# Design review: a minibinder for a Triticinae GDSL esterase/lipase

The target was a GDSL esterase/lipase from Triticinae.

Target sequence: MGAKLGGDAKLQELLSKSVFLISIGSQDLNPRWNPQPDDQPQGSVIRELAELYVDAVRSLYDMGARKLAIVNTGHIGCMPKRRNYVCDQSLNEITAEFSQALPSFIPSVSSEKAGFSDSIGDFYGFETDIFADPTAFGPTCYMTDDYWFWDTEFITEHAAKLTAAAFYYGPSYYTEPITFKALLEKK

Starting binder sequence: DDEFDEEELEELAEEIAKMAMKKLQNMFDKAMKKLKKKNSKRAKLAIEMLEMMKMQLMVILVMPNN

This is the structural model for those sequences.
Amino acid sequence: MGAKLGGDAKLQELLSKSVFLISIGSQDLNPRWNPQPDDQPQGSVIRELAELYVDAVRSLYDMGARKLAIVNTGHIGCMPKRRNYVCDQSLNEITAEFSQALPSFIPSVSSEKAGFSDSIGDFYGFETDIFADPTAFGPTCYMTDDYWFWDTEFITEHAAKLTAAAFYYGPSYYTEPITFKALLEKK
Amino acid sequence: DDEFDEEELEELAEEIAKMAMKKLQNMFDKAMKKLKKKNSKRAKLAIEMLEMMKMQLMVILVMPNN
């Protein structure tokens, strides 16, 4: 313990060059609850969540993090109902609101904290584009309700490879403000 | 100037990732506690979102090689 901590300056140097990759909602399991929609919108809910997220990111910075890659959350309302092919639209809508808000809040940490850089991968947007036009993403890529959310590991693996390529190589509209490649290569 | 060997780097990366994971899990728990006080349908929906996010959370530390 003390020998590894005895290189504290070397540890901080290593952490500052490392990418902290946070991925949320990339598994193909399950919600347990599907509430009826209500016309009670709460914009303050998203703001409170974003504030807590920013606080968590600040604690990562205090730990030594300088490069943060975030993959936002996909269409989690569609995962539990794929055999029924019925998505929980309310769950997808609030997830989209949160995912779309991240670029409004996370950069505040980068502007406040010296040397901190972030890249937000828009998995929600990438999934949306895939569902709208699967053939644009490869000659072997086709989308049915069973394709993206099917139990086969092979189909899920293919989606993961497409996603990684999109965030690493671009096009630039799937990451903000920079690609994962640019984040990794940053001094 | 000491270099870590590959096994030592992997163990360190896993330990740091676990520490970062715990910080994020604490954030999810704190958010859910605050939302449970609101007792609105949107707050309950946000709690479900956060439960799924917490269950799916992955933190990976990609350290520079060489």
């Amino acid at each position: 313990m003390g020998a590894k901590l005895g290189g504290d300056a070397k540890l901080q140097e290593l952490l500052s060059k490392s990418v902290f990759l946070i991925s949320i909602g990339s598994q193909d399991l399950n919600p347990r609850w599907n509430p009826q929609p209500d016309d009670q919108p709460q914009g303050s809910v998203i703001r409170e969540l974003a504030e807590l997220y920013v606080d968590a990111v600040r604690s990562l910075y205090d730990m030594g993090a300088r490069k943060l890659a975030i993959v936002n959350t996909g269409h989690i309302g569609c995962m539990p109902k794929r055999r029924n092919y019925v998505c929980d639209q309310s769950l997808n809508e609030i997830t989209a609101e949160f995912s779309q808000a991240l670029p409004s809040f996370i950069p505040s940490v980068s502007s406040e904290k010296a040397g901190f850089s972030d890249s937000i991968g828009d998995f929600y947007g990438f999934e949306t584009d895939i569902f709208a036009d699967p053939t644009a993403f490869g000659p072997t890529c086709y989308m049915t309700d069973d394709y993206w959310f099917w139990d086969t590991e092979f189909i899920t693996e293919h989606a993961a490879k497409l996603t990684a390529a999109a965030f690493y190589y671009g096009p630039s509209y799937y990451t903000e403000p920079i690609t994962f490649k640019a984040l990794l290569e940053k001094k | 100037d000491d270099e870590f060997d590959e096994e030592e780097l992997e163990e360190l990366a896993e330990e740091i990732a676990k520490m970062a994971m715990k910080k994020l899990q604490n954030m999810f728990d704190k958010a859910m506690k605050k939302l449970k006080k609101k007792n609105s349908k949107r707050a309950k929906l946000a709690i479900e979102m956060l439960e799924m996010m917490k269950m799916q959370l992955m933190v990976i530390l990609v350290m520079p090689n060489n």

All structures and outcomes here were computed, not measured in an experiment.

## The helices and the paired strand

The first candidate carried Met53→Gln in the binder's second helix, where methionine had rested against target Ile24, Thr73 and Phe98. Predicted affinity increased, and this became the parent sequence. Glutamine gave up Phe98, kept the other contacts and hydrogen-bonded to target Tyr53 and Thr73. Its amide probably satisfied hydroxyl groups that methionine served poorly.

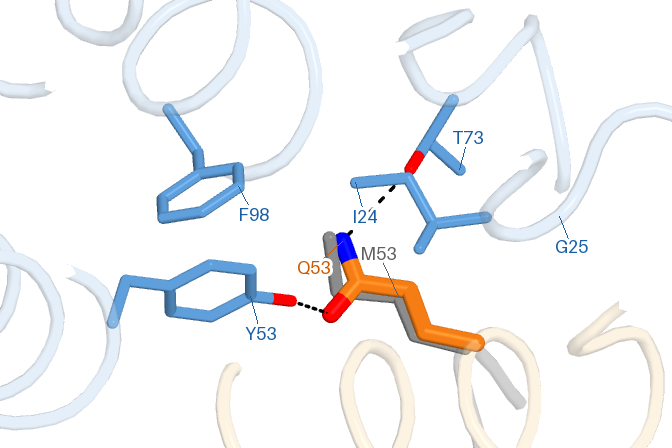
Met53→Gln, with the old side chain gray, the new one orange, and target residues including Tyr53, Thr73 and Phe98 blue. Throughout, dashed lines are the polar contacts of just the one model drawn; the discussion ignores those that don't recur across predictions.

Met19→Asn + Glu48→Met + Ile60→Val altered both helices and the strand. Binder Met19 had touched target Met63, binder Glu48 lay against target Leu91 near the like-charged Asp88, and Ile60 paired with target Leu21. The combination was computed to be strongly unfavorable. No reliable binding arrangement emerged, so contacts could not identify the cause.

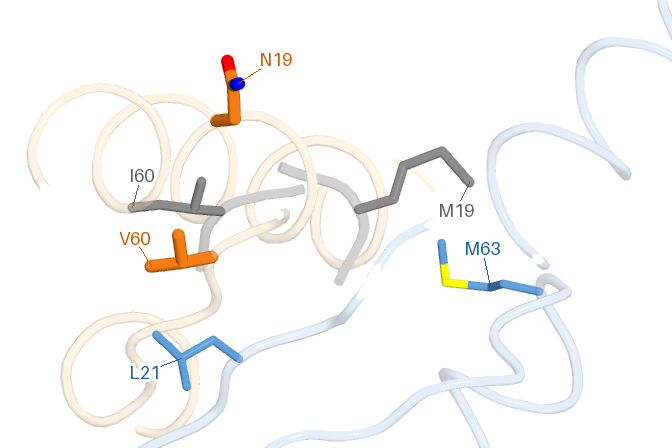
Ile60→Val and Met19→Asn, with target Leu21 and Met63.

Leu45→Tyr + Leu61→Ile + Pro64→Glu replaced residues that met, respectively, target Ser90, Leu91 and Ile94; Phe20; and Leu14, Lys17 and Ser18. Predicted affinity hardly moved. Tyrosine and isoleucine preserved their predecessors' contacts, while glutamate only grazed the target, a loss perhaps offset by binder Leu9 reaching target Leu14.

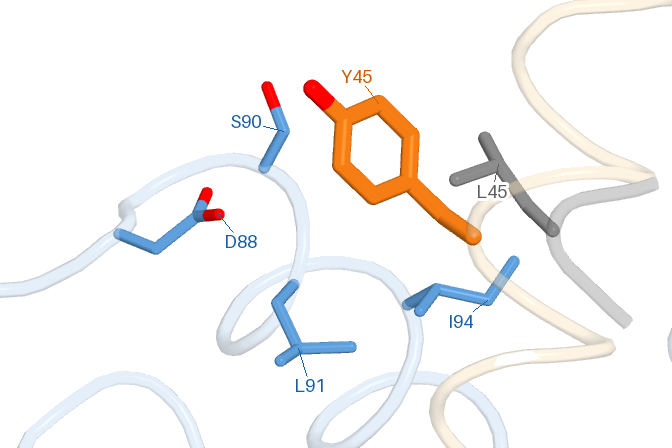
Leu45→Tyr beside target Asp88, Ser90, Leu91 and Ile94.

In the first helix, Met27→Ile changed a side chain spanning target Leu52, Tyr53 and Ala56. The modelled interface deteriorated. Isoleucine missed Tyr53, and binder Lys23 and Lys30 lost contacts too, although Ala31 gained one. The shorter, branched side chain apparently lacked methionine's reach.

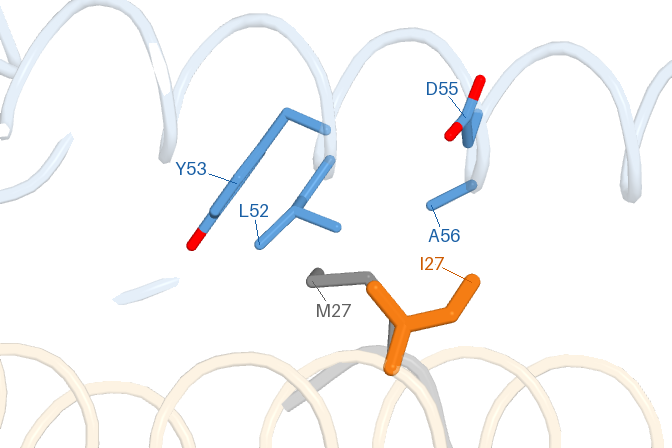
Met27→Ile facing target Leu52, Tyr53 and Ala56.

Met63→Phe, in the binder's tail, exchanged a residue lying on target Leu14. It was computed to be neutral. Phenylalanine retained Leu14 and added Ser18, suggesting that either hydrophobic side chain could cover this spot.

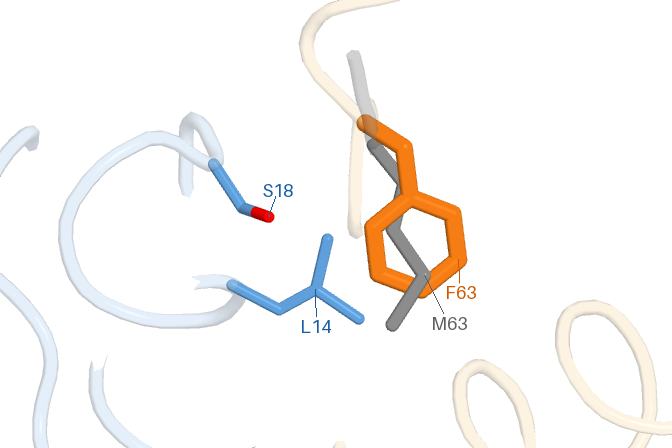
Binder Met63→Phe near target Leu14 and Ser18.

Gln56→Asn shortened a second-helix residue that touched target loop residues Gly25, Gln27 and Leu29. No appreciable change in affinity was expected. Asparagine settled against Gly25 and Ser26, seemingly an even trade.

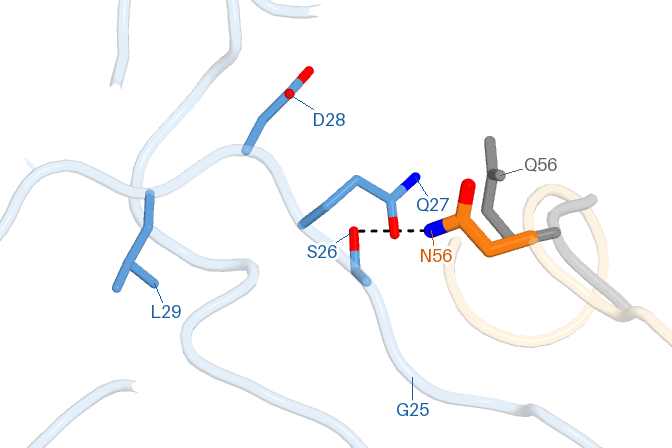
Gln56→Asn along the target loop from Gly25 to Leu29.

Next came Leu24→Ile + Met52→Asp + Met58→Ile. Binder Leu24 had contacted target Ile22, Met52 had reached target Leu29 and Ile76, and Met58 shared a backbone hydrogen bond with target Ser23. The modelled interface held steady. Only the Leu29 contact disappeared, and backbone pairing plausibly had no need of methionine.

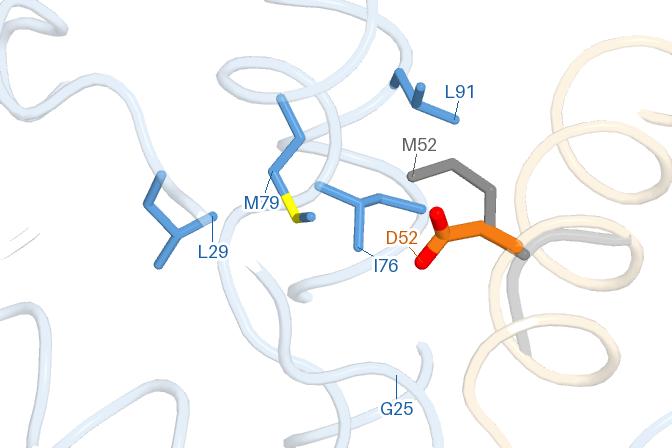
Met52→Asp among target Leu29, Ile76 and Met79.

Glu15→Asn + Gln56→His + Val59→Ser involved a glutamate without a consistent partner, the glutamine on the target's Gly25 loop, and a strand valine brushing target Leu21 and Ile22. Predicted affinity decreased sharply, and the binder could not be placed with confidence. Histidine may have crowded the loop, or serine weakened the strand, but neither was tested alone.

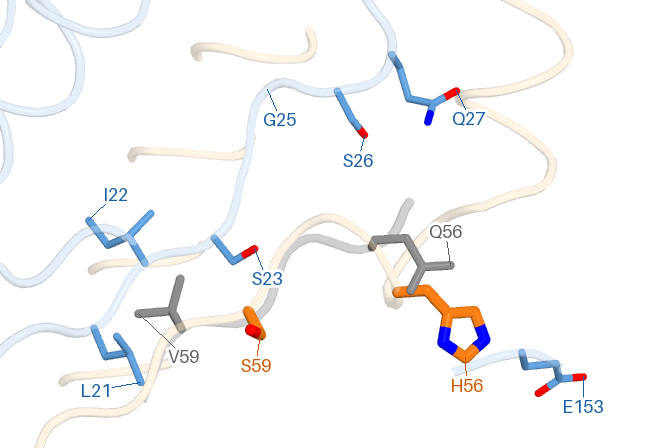
Gln56→His and Val59→Ser, with target Leu21, Ile22, Gly25 and Gln27.

In Asp1→Asn + Leu50→Met + Leu61→Phe, the aspartate had no lasting contact, while the leucines lay on target Leu49 and Phe20, respectively. These mutations were predicted to destabilize the complex severely. Yet methionine kept Leu49, and phenylalanine touched target Leu15, Ser18 and Phe20. The ring might have strained the strand's fit, but the contacts did not explain the loss.

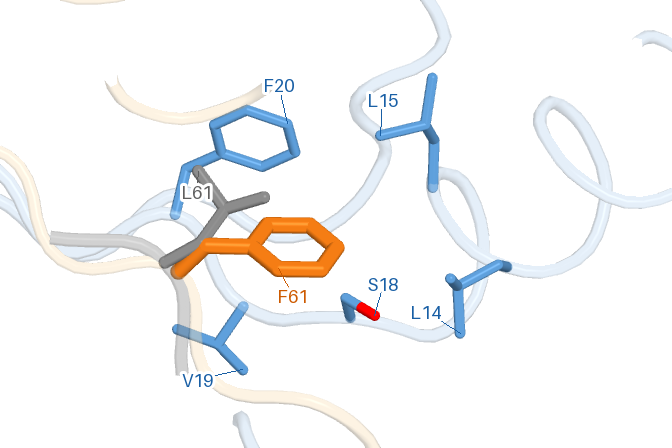
Leu61→Phe beside target Leu15, Ser18 and Phe20.

Met58→Lys revisited the strand residue whose backbone bonded to target Ser23. The mutation was expected to enhance affinity and joined Gln53 in the parent sequence. The same bond persisted without new contacts, leaving the reason uncertain; a charged side chain may have suited the polar surroundings.

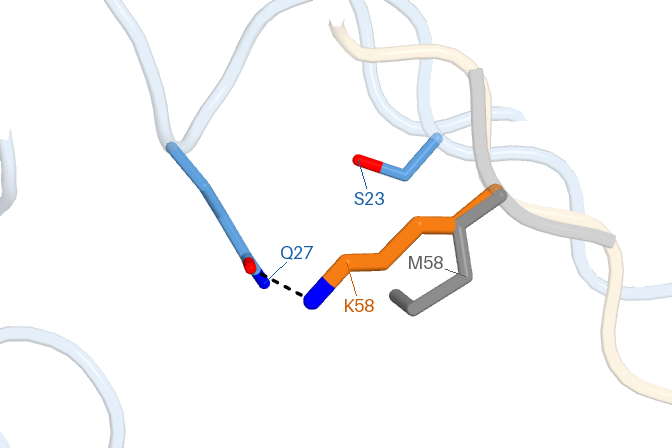
Met58→Lys near target Ser23 and Gln27.

## The target's N-terminal helix, Met63 patch and loops

Met19→Glu put a charge where the binder's first helix met target Leu5 and Met63. Predicted affinity was essentially unchanged. Glutamate lost Leu5 but still leaned on Met63, presumably through its methylene groups.

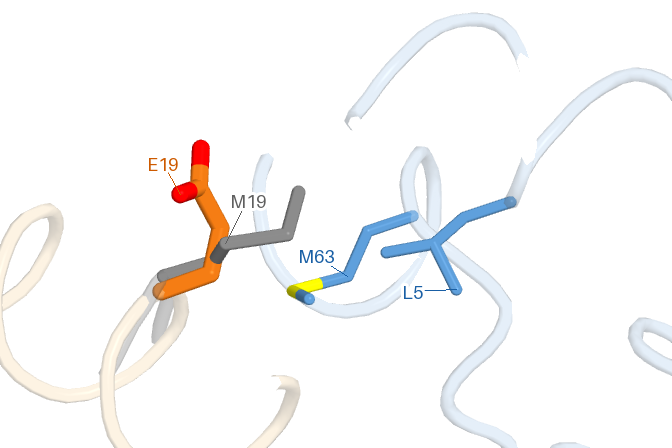
Met19→Glu with target Leu5 and Met63.

Leu12→Lys + Gln56→Asn + Met63→Phe changed binder residues touching target Leu11, the Gly25 and Gln27 pair, and Leu14, respectively. The modelled interface improved, and all three entered the parent sequence. Asn56 hydrogen-bonded to the Gly25 backbone and touched Ser26 and Gln27, while Lys12 and Phe63 kept the old partners. Binder Leu9 gained target Lys10 and Leu11, and Ala20 lost target Phe20. Since Asn56 and Phe63 had each been neutral in an earlier parent, the gain could reflect Lys12 or the combination.

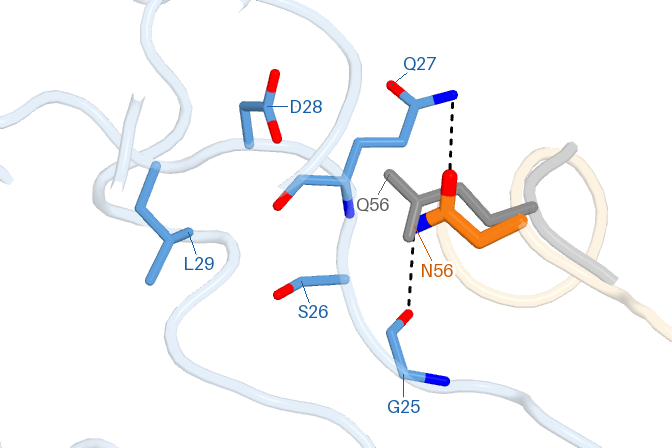
Gln56→Asn beside target Gly25, Ser26 and Gln27.

Met52→Asn removed a second-helix methionine bridging target Ile76 and Met79. Its computed effect was negligible. Asparagine kept only Ile76, implying that the Met79 contact contributed little.

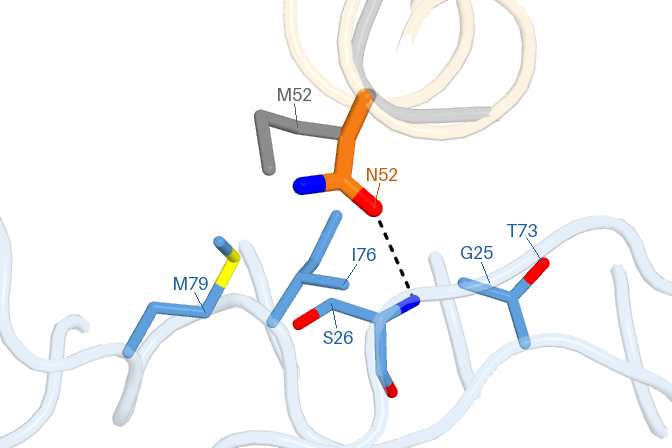
Met52→Asn near target Ile76 and Met79.

Glu14→Arg reversed a first-helix charge that had no regular target partner. The complex was predicted to be about as stable as before. Arginine also stayed clear of the interface, which likely explained the result, though binder Leu9 picked up target Leu14.

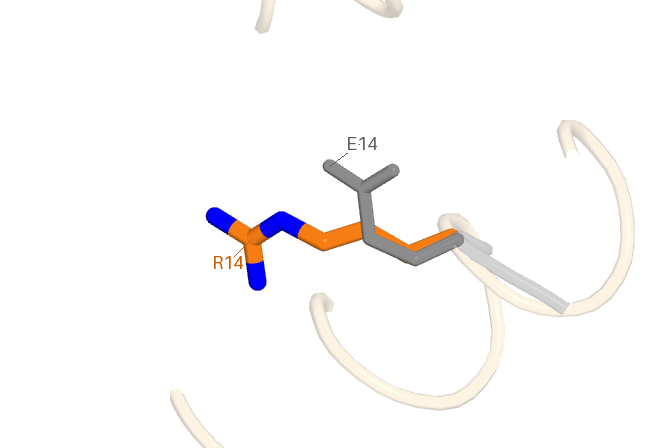
Glu14→Arg, with no target residue close enough to draw.

## The strand and the face of the first helix

Lys34→Arg + Ile60→Val + Val62→Ile altered a lysine skimming target Leu52 and the strand residues paired with target Leu21 and Val19; Val62 also touched target Leu184. Predicted affinity stayed level. Arginine settled onto Leu52, and both backbone bonds survived. Val60 lost side-chain contact with Leu21, while Ile62 exchanged Leu184 for Val19 and Leu21, possibly compensating.

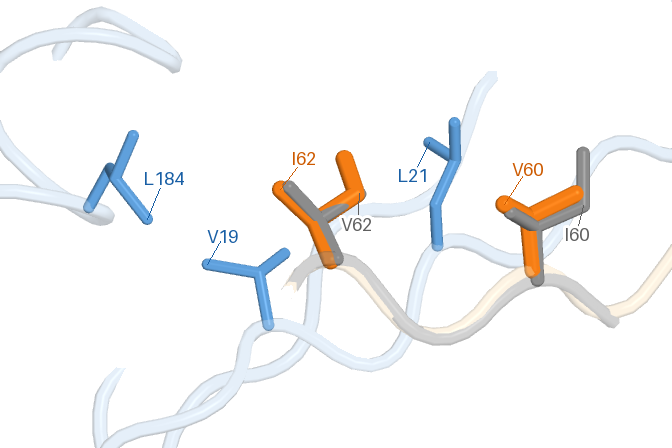
Val62→Ile and Ile60→Val, with target Val19, Leu21 and Leu184.

Ala20→Ile enlarged a first-helix residue in faint contact with target Leu60 and Met63. This was computed to be unfavorable. Isoleucine engaged both, along with target Phe20, but its bulk probably fitted poorly in a space suited to alanine.

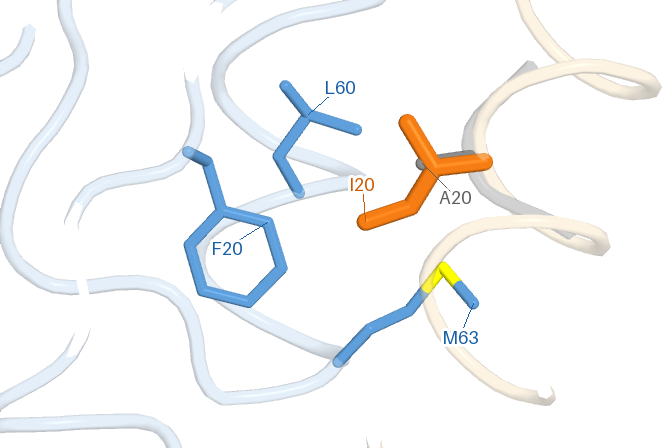
Ala20→Ile facing target Phe20, Leu60 and Met63.

Ala31→Leu + Met52→Asn + Val62→Ile replaced an alanine just reaching target Leu49 and Leu52, the methionine on target Ile76 and Met79, and the valine at target Val19 and Leu184. The candidate was expected to reduce affinity. Leu31 pressed on target Glu48, Leu49 and Leu52, while Asn52 and Ile62 behaved as before. Neighboring contacts rearranged: binder Leu24 traded target Ile22 for Ala56, and Met27 traded target Tyr53 for Asp55. Leucine may have displaced the helix, although it was never tested alone.

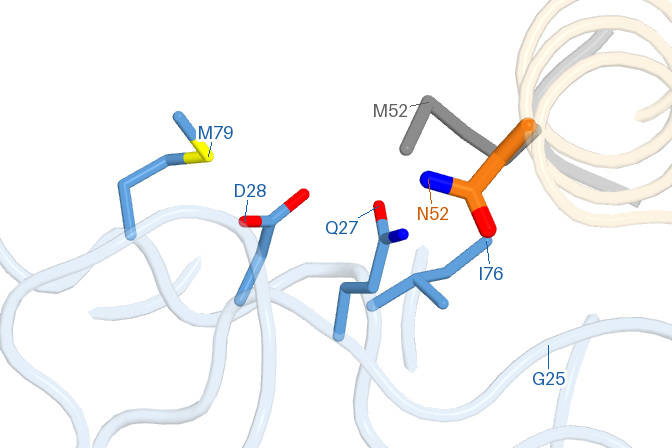
Met52→Asn with target Gly25, Gln27, Ile76 and Met79.

Met19→Trp introduced a large ring where methionine now only brushed target Met1 and Met63. It was predicted to destabilize the complex. Tryptophan covered target Ser59, Leu60 and Met63, and binder Lys12 formed a salt bridge with target Asp8, but binder Lys23 lost Met63. The ring may have intruded on its neighbor's packing.

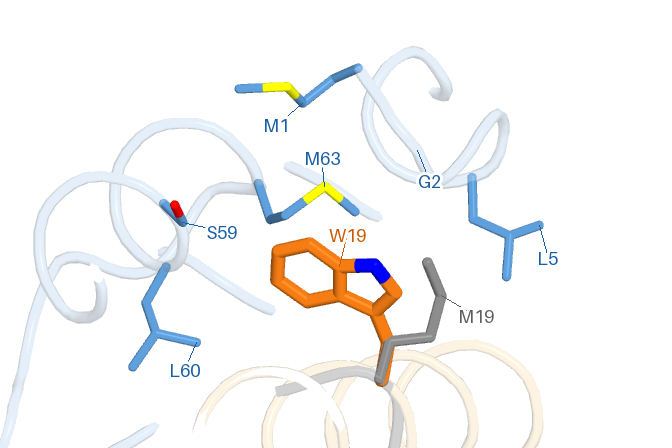
Met19→Trp near target Ser59, Leu60 and Met63.

## The whole interface and what it favors

The best design carried Leu12→Lys + Met53→Gln + Gln56→Asn + Met58→Lys + Met63→Phe. Its interface was confidently modelled and computed to be far more favorable than the starting one.

Final binder sequence: DDEFDEEELEEKAEEIAKMAMKKLQNMFDKAMKKLKKKNSKRAKLAIEMLEMQKMNLKVILVFPNN

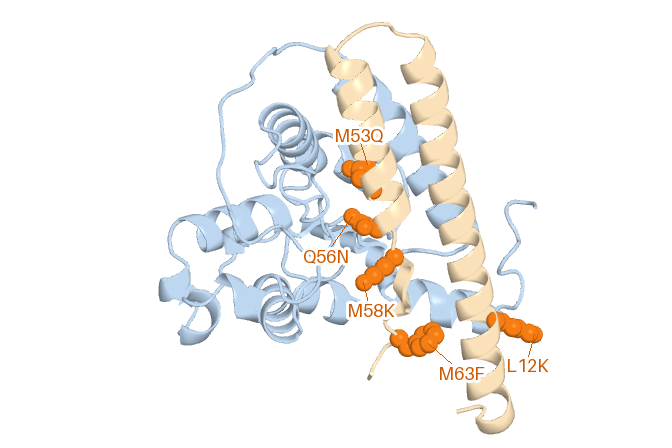
The final complex, with the target pale blue, the binder pale orange and side chains that differ from the start as orange spheres.

The predictions favored a binder strand whose positions 58, 60 and 62 paired with the backbone of target Ser23, Leu21 and Val19, with lysine at 58 and aliphatic side chains at 60 through 62. The helices supplied hydrophobic packing through Ile16, Leu24, Met27, Leu45, Met49 and Leu50, with long, flexible methionine preferred to isoleucine at 27. Binder Lys38 and Arg42 formed salt bridges with target Glu48 and Glu97, though neither was varied.

The clearest polar preference was glutamine at binder position 53, bonding to target Tyr53 and Thr73. Either amide suited position 56, with Asn56 favored only alongside Lys12 and Phe63, and position 52 tolerated small polar residues.

The predictions argued against extra bulk at binder positions 19 and 20, and possibly 31, even where it added contacts. Asn19, Met48, Met50, His56, Ser59 and Phe61 warrant caution, although each appeared only within a strongly unfavorable combination.